Nanobody substitutions against ribosomal protein uL24

The target was the bacterial large ribosomal subunit protein uL24: MALRIRTDDEVLVITGKDKGKTGKVLRVEADRDRVYVAGINIRTKHVKPVPGSSEPGGIVKEEAPVHVSNVALVDPKDGKPTRIRSEVRDGKKVRIAVRSGEVI

The starting nanobody, numbered sequentially along its chain, was: QVQLVESGGGLVQAGGSLRLSCAASGFTFRILGNAWYRQAPGKEREWVAAILISTGSTKYADSVKGRFTISRDNAKNTVYLQMNSLKPEDTAVYYCYVYAGSEYWGQGTQVTVSA

Computed backbone of the complex, before any changes:
């Protein structure tokens, strides 16, 4: 069964410290029901120098994953959270925002 | 305290262009989506175009595709509707719409397209 949320989707965070924020889905971990969302769940990571590399280590901030139950897809018509359904149009499977009927 | 102020409406001849603006102020909530709607006399309000804040993804009603462009200036917290190749049937009051946890509507700006 295909995962509901895909890379490049816009999602709304519906629970936790980032509740009320939206972001673009950067990556999906389908086997763990988790997604990486731009600007969401930012963690500080210390990157060590690689032996033999001229690149120094440092501190980077990057997205940590969030569980799919903590986000909702947004309706392209107005940005409200929406459920989705599958539909076949022109021989292709598309995701439809239930609230508006718009293709996501 | 939240306000949406539309501007840029007016009278224009068919084939002409107008650029509508909607400036948002007083929002302490994150704006999640911006849209334009319009309502002609005696008709129901209809959706025209929308832009999503994070992805910048845009959608348009079929009646305006290829003629209207929605865009957003995040620094000014302002959304625009560039309307080109205007037709008399585009005559309507145009309303700015924002979703930010609740629905917010502007007062409307009149667009009149003469033959």
């Amino acid at each position: 069964m295909a995962l509901r949320i895909r890379t490049d989707d816009e999602v709304l965070v519906i629970t936790g410290k980032d509740k009320g924020k939206t972001g673009k889905v950067l990556r999906v971990e389908a086997d763990r029901d988790r997604v990486y969302v731009a600007g969401i769940n930012i963690r500080t990571k210390h990157v060590k120098p690689v032996p033999g590399s001229s690149e120094p280590g440092g501190i980077v901030k990057e997205e940590a994953p969030v569980h799919v139950s903590n986000v909702a897809l947004v309706d392209p018509k107005d940005g409200k959270p929406t459920r989705i359904r599958s539909e076949v149009r022109d021989g292709k499977k598309v995701r439809i925002a239930v609230r508006s009927g718009e293709v996501i | 305290q939240v306000q949406l102020v539309e501007s840029g409406g007016g009278l224009v001849q068919a084939g002409g262009s107008l650029r509508l603006s909607c400036a948002a102020s007083g929002f302490t909530f994150r704006i999640l989506g911006n849209a334009w709607y319009r309502q002609a006399p005696g008709k129901e309000r209809e959706w025209v175009a929308a832009i999503l804040i994070s992805t910048g993804s845009t959608k348009y009603a079929d009646s305006v595709k290829g003629r209207f462009t929605i865009s957003r200036d995040n620094a000014k917290n302002t959304v625009y509707l560039q309307m080109n190749s205007l037709k008399p049937e585009d005559t309507a009051v145009y309303y700015c719409y924002v979703y930010a946890g609740s629905e917010y509507w502007g007062q409307g700006t009149q667009v009149t397209v003469s033959a």

Structures and binding outcomes alike were computer predictions, with designs compared by a model's scoring of the interface and nothing measured.

The first design carried L32→H in the binder's CDR1, and computed binding went down. Leucine had rested against target L12 and T22. Histidine kept both contacts and added a hydrogen bond to the backbone of target G20, so the contacts alone did not explain the loss. Its rigid ring may have fitted poorly. The starting nanobody remained the parent sequence.

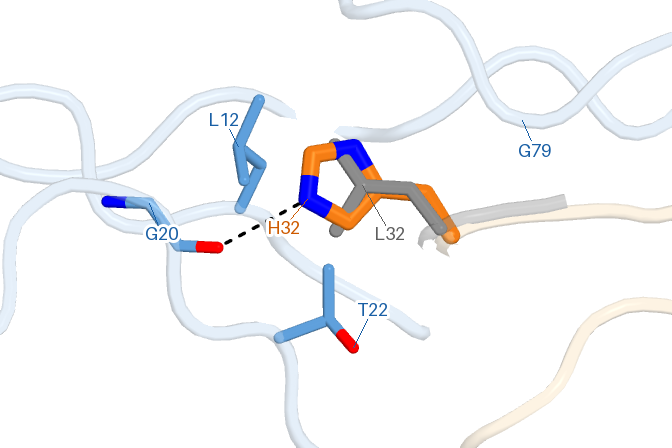
L32→H beside target L12, G20 and T22, with the old side chain in gray, the new one in orange and target residues in blue. Only one of the repeated predictions is pictured each time, with dashes for its possible hydrogen bonds; the text counts only contacts that most of the models share.

With L52→Y + S54→N + K59→R, all in CDR2, computed binding fell sharply. In the parent sequence, L52 lay against target E10, V74 and P76, S54 hydrogen bonded to target E10 and T22, and K59 reached target P76 and the backbone of V103. The variant could not be placed reliably. Tyrosine may have crowded the leucine's site, but the substitutions could not be judged separately.

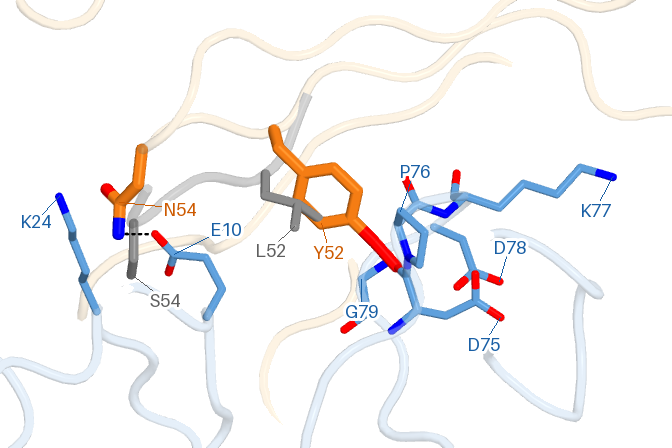
L52→Y and S54→N near target E10, K24 and the loop from D75 to G79.

R30→V, in CDR1, was inferior by the score. Arginine had lain against target K21, whereas valine made no lasting contact. Although arginine and lysine are both positive, their long carbon chains can pack together, and valine apparently could not reproduce that fit.

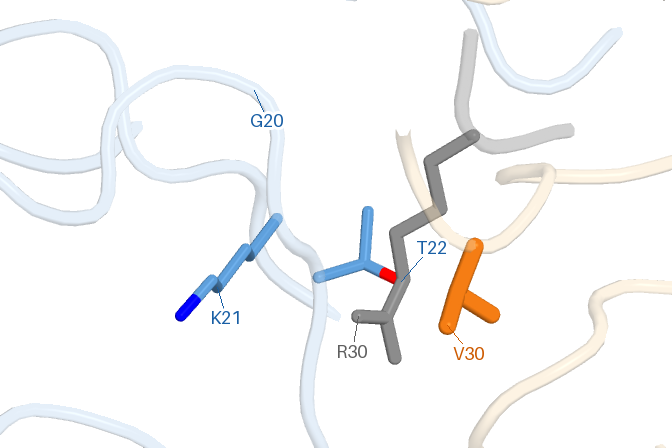
R30→V beside target G20, K21 and T22.

The next design combined R30→L + A50→Y + S54→D, and computed binding went far down, with no dependable bound structure. Binder R30 had touched target K21, and A50 in CDR2 had sat against target K77, where tyrosine would need much more room. Aspartate at 54 would also bring a negative charge close to target E10. Crowding and repulsion were both plausible causes.

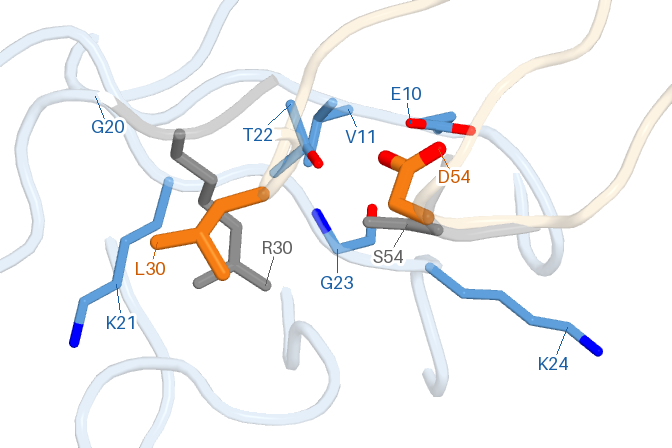
S54→D and R30→L, overlaid on the parent's pose, near target E10, K21, T22 and G23.

R30→S + I53→S + T55→S + Y99→F proved far inferior by the score. In CDR2, I53 had only grazed target E10, but T55 had hydrogen bonded to it through both backbone and side chain while touching target K24. Y99 in CDR3 had covered target G79, K80 and P81. Every substitution trimmed a side chain, so lost packing may have added up, although the new complex was too uncertain to show this.

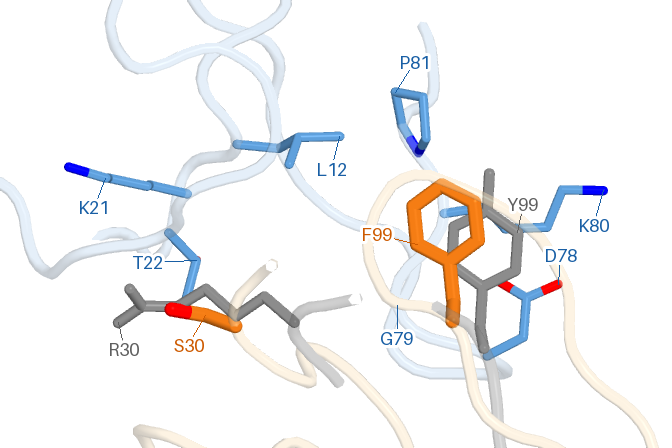
Y99→F and R30→S with target K21, T22, G79, K80 and P81.

After L32→V + L52→S + K59→V, computed binding dropped steeply, and the nanobody had no well-defined position. All three side chains became shorter. This could have thinned the packing on target L12, T22, V74 and P76, and valine had no amino group to replace the lysine's hydrogen bond to the target backbone at V103.

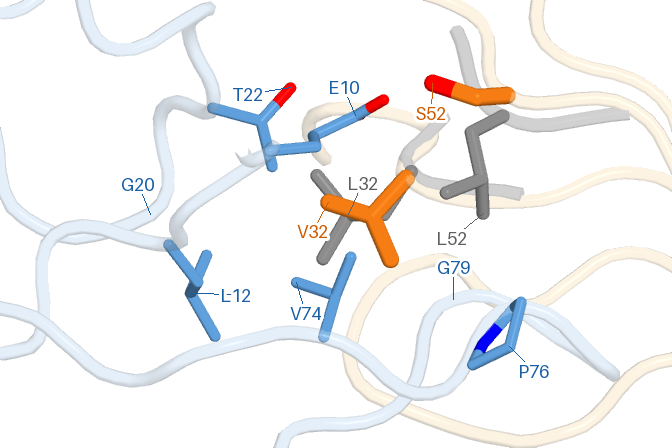
L52→S and L32→V, overlaid on the parent's pose, among target E10, L12, T22, V74 and P76.

L52→N was tested alone and sent computed binding far down. Leucine's packing against target E10, V74 and P76 gave way to a complex that could not be modelled with confidence. Asparagine is similarly branched but smaller and polar, which suggested that the patch formed by the target's valine and proline needed a well-fitting nonpolar partner. Here a single substitution was enough to upset the whole predicted interface.

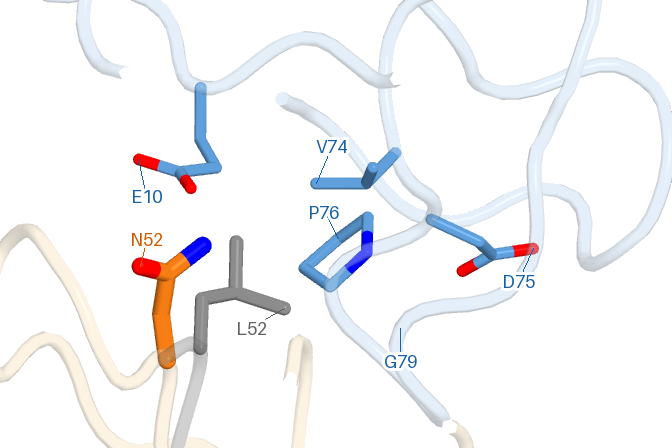
L52→N facing target E10, V74 and P76.

The design with R30→K + L32→I + G33→T + Y97→I was also much inferior by the score and lacked a trustworthy pose. G33 in CDR1 had skimmed target D78 and G79, and Y97 in CDR3 had leaned on target D78. Three of the new residues branch at the beta carbon, putting bulk next to the backbone. That may have disturbed the loops, but no single cause was isolated.

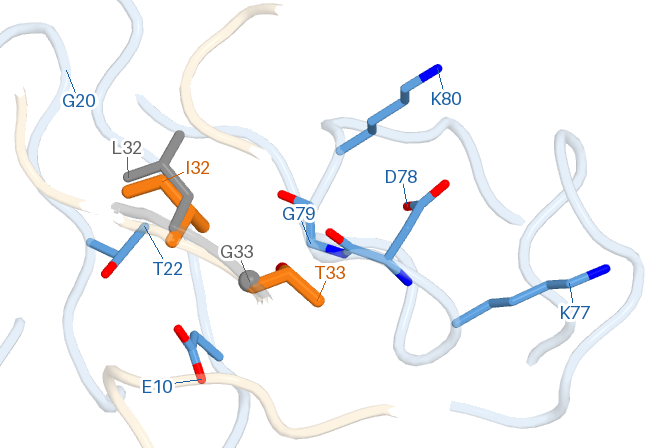
L32→I and G33→T, overlaid on the parent's pose, near target G20, T22, D78 and G79.

S54→Q left computed binding about level. Glutamine kept the hydrogen bond from its own backbone to target E10 and the packing on target E10, T22 and G23, but lost serine's hydrogen bonds to T22. Those bonds therefore seemed dispensable, as can happen when water makes an equally good partner. The parent sequence was retained.

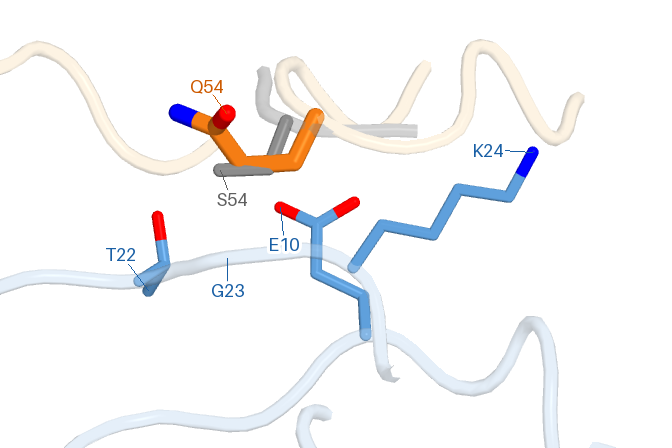
S54→Q next to target E10, T22, G23 and K24.

G33→N + L52→M + E103→K lowered computed binding greatly and left the bound arrangement unresolved. E103 in CDR3 had formed a salt bridge with target K80, and lysine would turn that attraction into repulsion. Asparagine added bulk where glycine had passed close to target D78 and G79, while methionine kept position 52 nonpolar but changed its shape. Any of the three could have contributed.

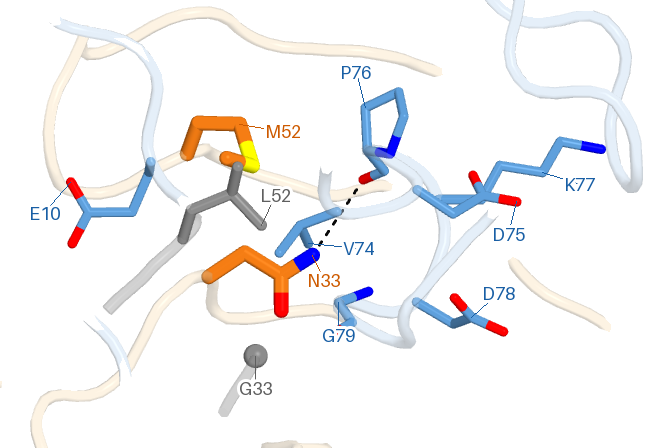
L52→M and G33→N near target E10, V74, P76, D78 and G79.

With G33→A + I53→V + S54→A, computed binding went up. Binder A33 still only brushed target D78 and G79, and binder V53 stayed in glancing contact with target E10. A54, like glutamine before it, kept the backbone hydrogen bond and the packing without bonding to target T22. Elsewhere, binder Y99 lost contact with target P81, and binder E103 came near the like charge of target D78. These contacts did not account for the gain. Alanine's lower flexibility relative to glycine may have helped, but this was not tested alone. All three substitutions entered the parent sequence.

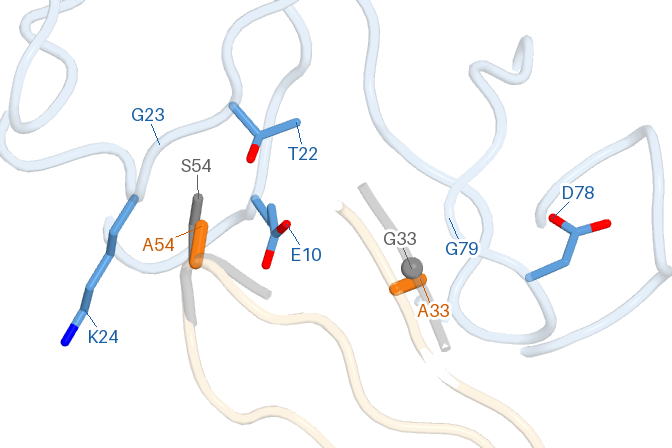
S54→A and G33→A with target E10, T22, G23, D78 and G79.

L32→E + L52→P + E103→D was far inferior to this new parent by the score, and no reliable complex emerged. Glutamate put a charge where leucine had met target T22, and the shorter aspartate might not have reached target K80 as well. Proline removed the leucine that faced target V74 and P76 and could also have bent the CDR2 backbone. The result fitted the earlier sensitivity of position 52, without proving it responsible.

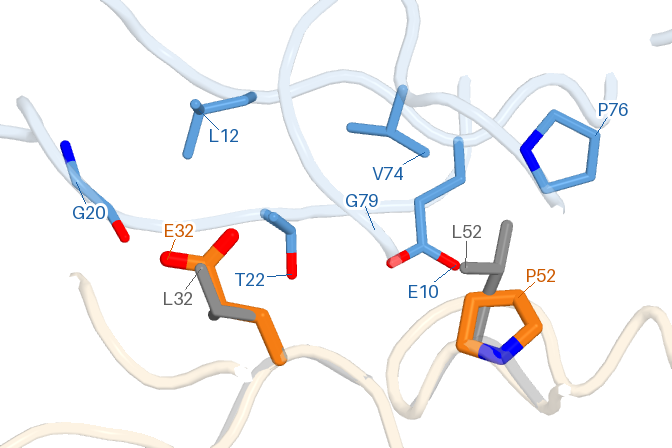
L52→P and L32→E, overlaid on the parent's pose, among target E10, L12, T22, V74 and P76.

For R30→S + K59→L + Y99→D + E103→D, computed binding went down by a wide margin. In the parent sequence, these positions had met target K21, P76 and V103, G79 and K80, and K80 again, respectively. Leucine could not supply lysine's side-chain hydrogen bond, and aspartate at 99 exchanged a broad aromatic surface for a small charged group. Several supports were probably weakened at once, though the variant's placement was too doubtful to tell.

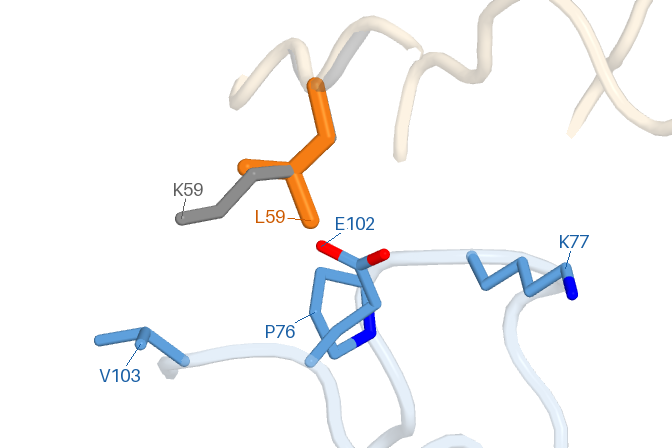
K59→L, overlaid on the parent's pose, beside target P76, K77, E102 and V103.

The single substitution L32→N was superior by the score. Leucine had by now been touching only target T22. Asparagine kept that contact and hydrogen bonded to the backbone of target G20, while binder R30 gained a bond to the backbone of target T22. Histidine had also bonded to G20 and yet scored lower, so that bond alone was not a sufficient explanation. The smaller amide may have made it with less strain, or the intervening substitutions may have altered the site. N32 joined the parent sequence.

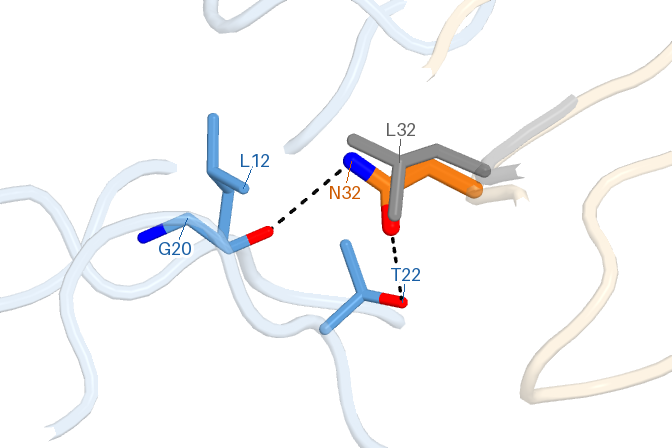
L32→N beside target L12, G20 and T22.

F29→S + R30→P + K59→R + S102→R raised computed binding further. Binder R59 kept lysine's contacts with target P76 and V103 and added a salt bridge to target E102, which suited arginine's longer reach and broad charged tip. Binder P30 gave up the hydrogen bond to target T22 but settled against target K21, a contact valine had not held. Binder positions 29 and 102 made no persistent contact before or after. The salt bridge was a plausible source of the gain, as was a stiffer CDR1, but neither was isolated, and R59 had earlier been part of a design that scored far lower. All four substitutions were carried forward.

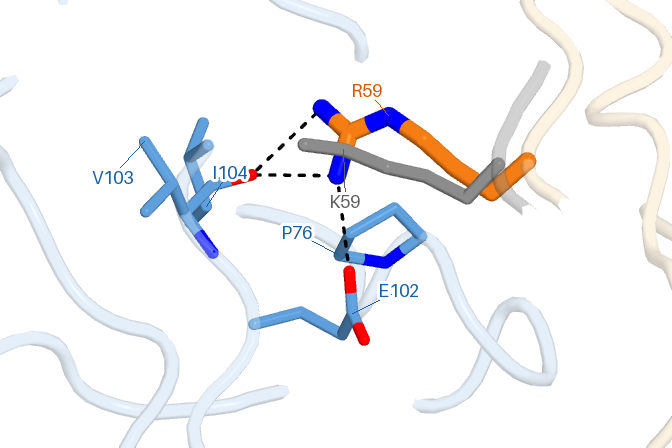
K59→R with target P76, E102, V103 and I104.

With T55→I + R59→Y + Y97→P + Y99→I, computed binding fell heavily, and the model found no convincing way to seat the nanobody. Isoleucine at 55 lacked the hydroxyl that had bonded to target E10, and tyrosine at 59 had no charge to pair with target E102. Binder Y97 had touched target D78 and bonded to its backbone, while binder Y99 had lain across target G79, K80 and P81. Removing both rings probably left that loop poorly supported, though the four effects could not be separated. The parent sequence stayed unchanged.

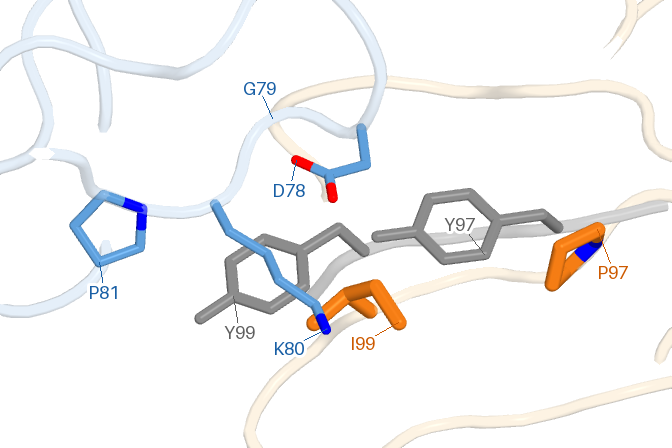
Y99→I and Y97→P, overlaid on the parent's pose, along target D78, G79, K80 and P81.

The best design overall carried F29→S + R30→P + L32→N + G33→A + I53→V + S54→A + K59→R + S102→R. It was far superior to the starting nanobody by the score, and its interface was predicted with confidence. Its sequence was: QVQLVESGGGLVQAGGSLRLSCAASGFTSPINANAWYRQAPGKEREWVAAILVATGSTRYADSVKGRFTISRDNAKNTVYLQMNSLKPEDTAVYYCYVYAGREYWGQGTQVTVSA

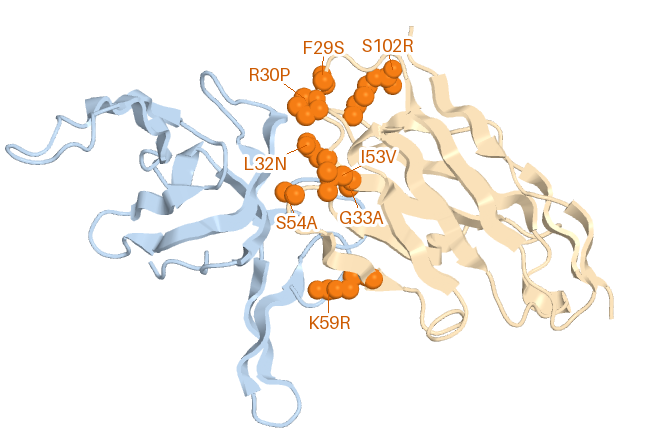
The whole final complex, with the target in pale blue, the binder in pale orange and the side chains that differ from the start as orange spheres.

Taken together, the predictions favored a binder that held both the target's strands, around E10 and G20 to K24, and its loop from P76 to P81. The clearest requirement was leucine at binder position 52, against target V74 and P76, since every design that replaced it scored far lower, although only asparagine was tested alone. Beside it, the backbone at binder positions 54 and 55 and the hydroxyl of T55 bonded to target E10. Position 54 accepted the neutral residues serine, glutamine and alanine. In CDR1, the favored residues were a compact hydrogen-bonding asparagine at 32, a small residue at 33, and one at 30 able to rest on target K21, such as proline or arginine.

Along the target loop, the best design kept binder W47 and a small A50 against target K77, tyrosines at 97 and 99 over target D78 to P81, and two charge pairs, binder E103 with target K80 and binder R59 with target E102. These preferences were less certain, because W47 was never varied and the others changed only in combination. The predictions argued against a polar residue at 52, valine at 30 and histidine at 32, and more tentatively against bulk at 50, a negative charge facing target E10, a positive charge facing target K80, and removal of the CDR3 tyrosines.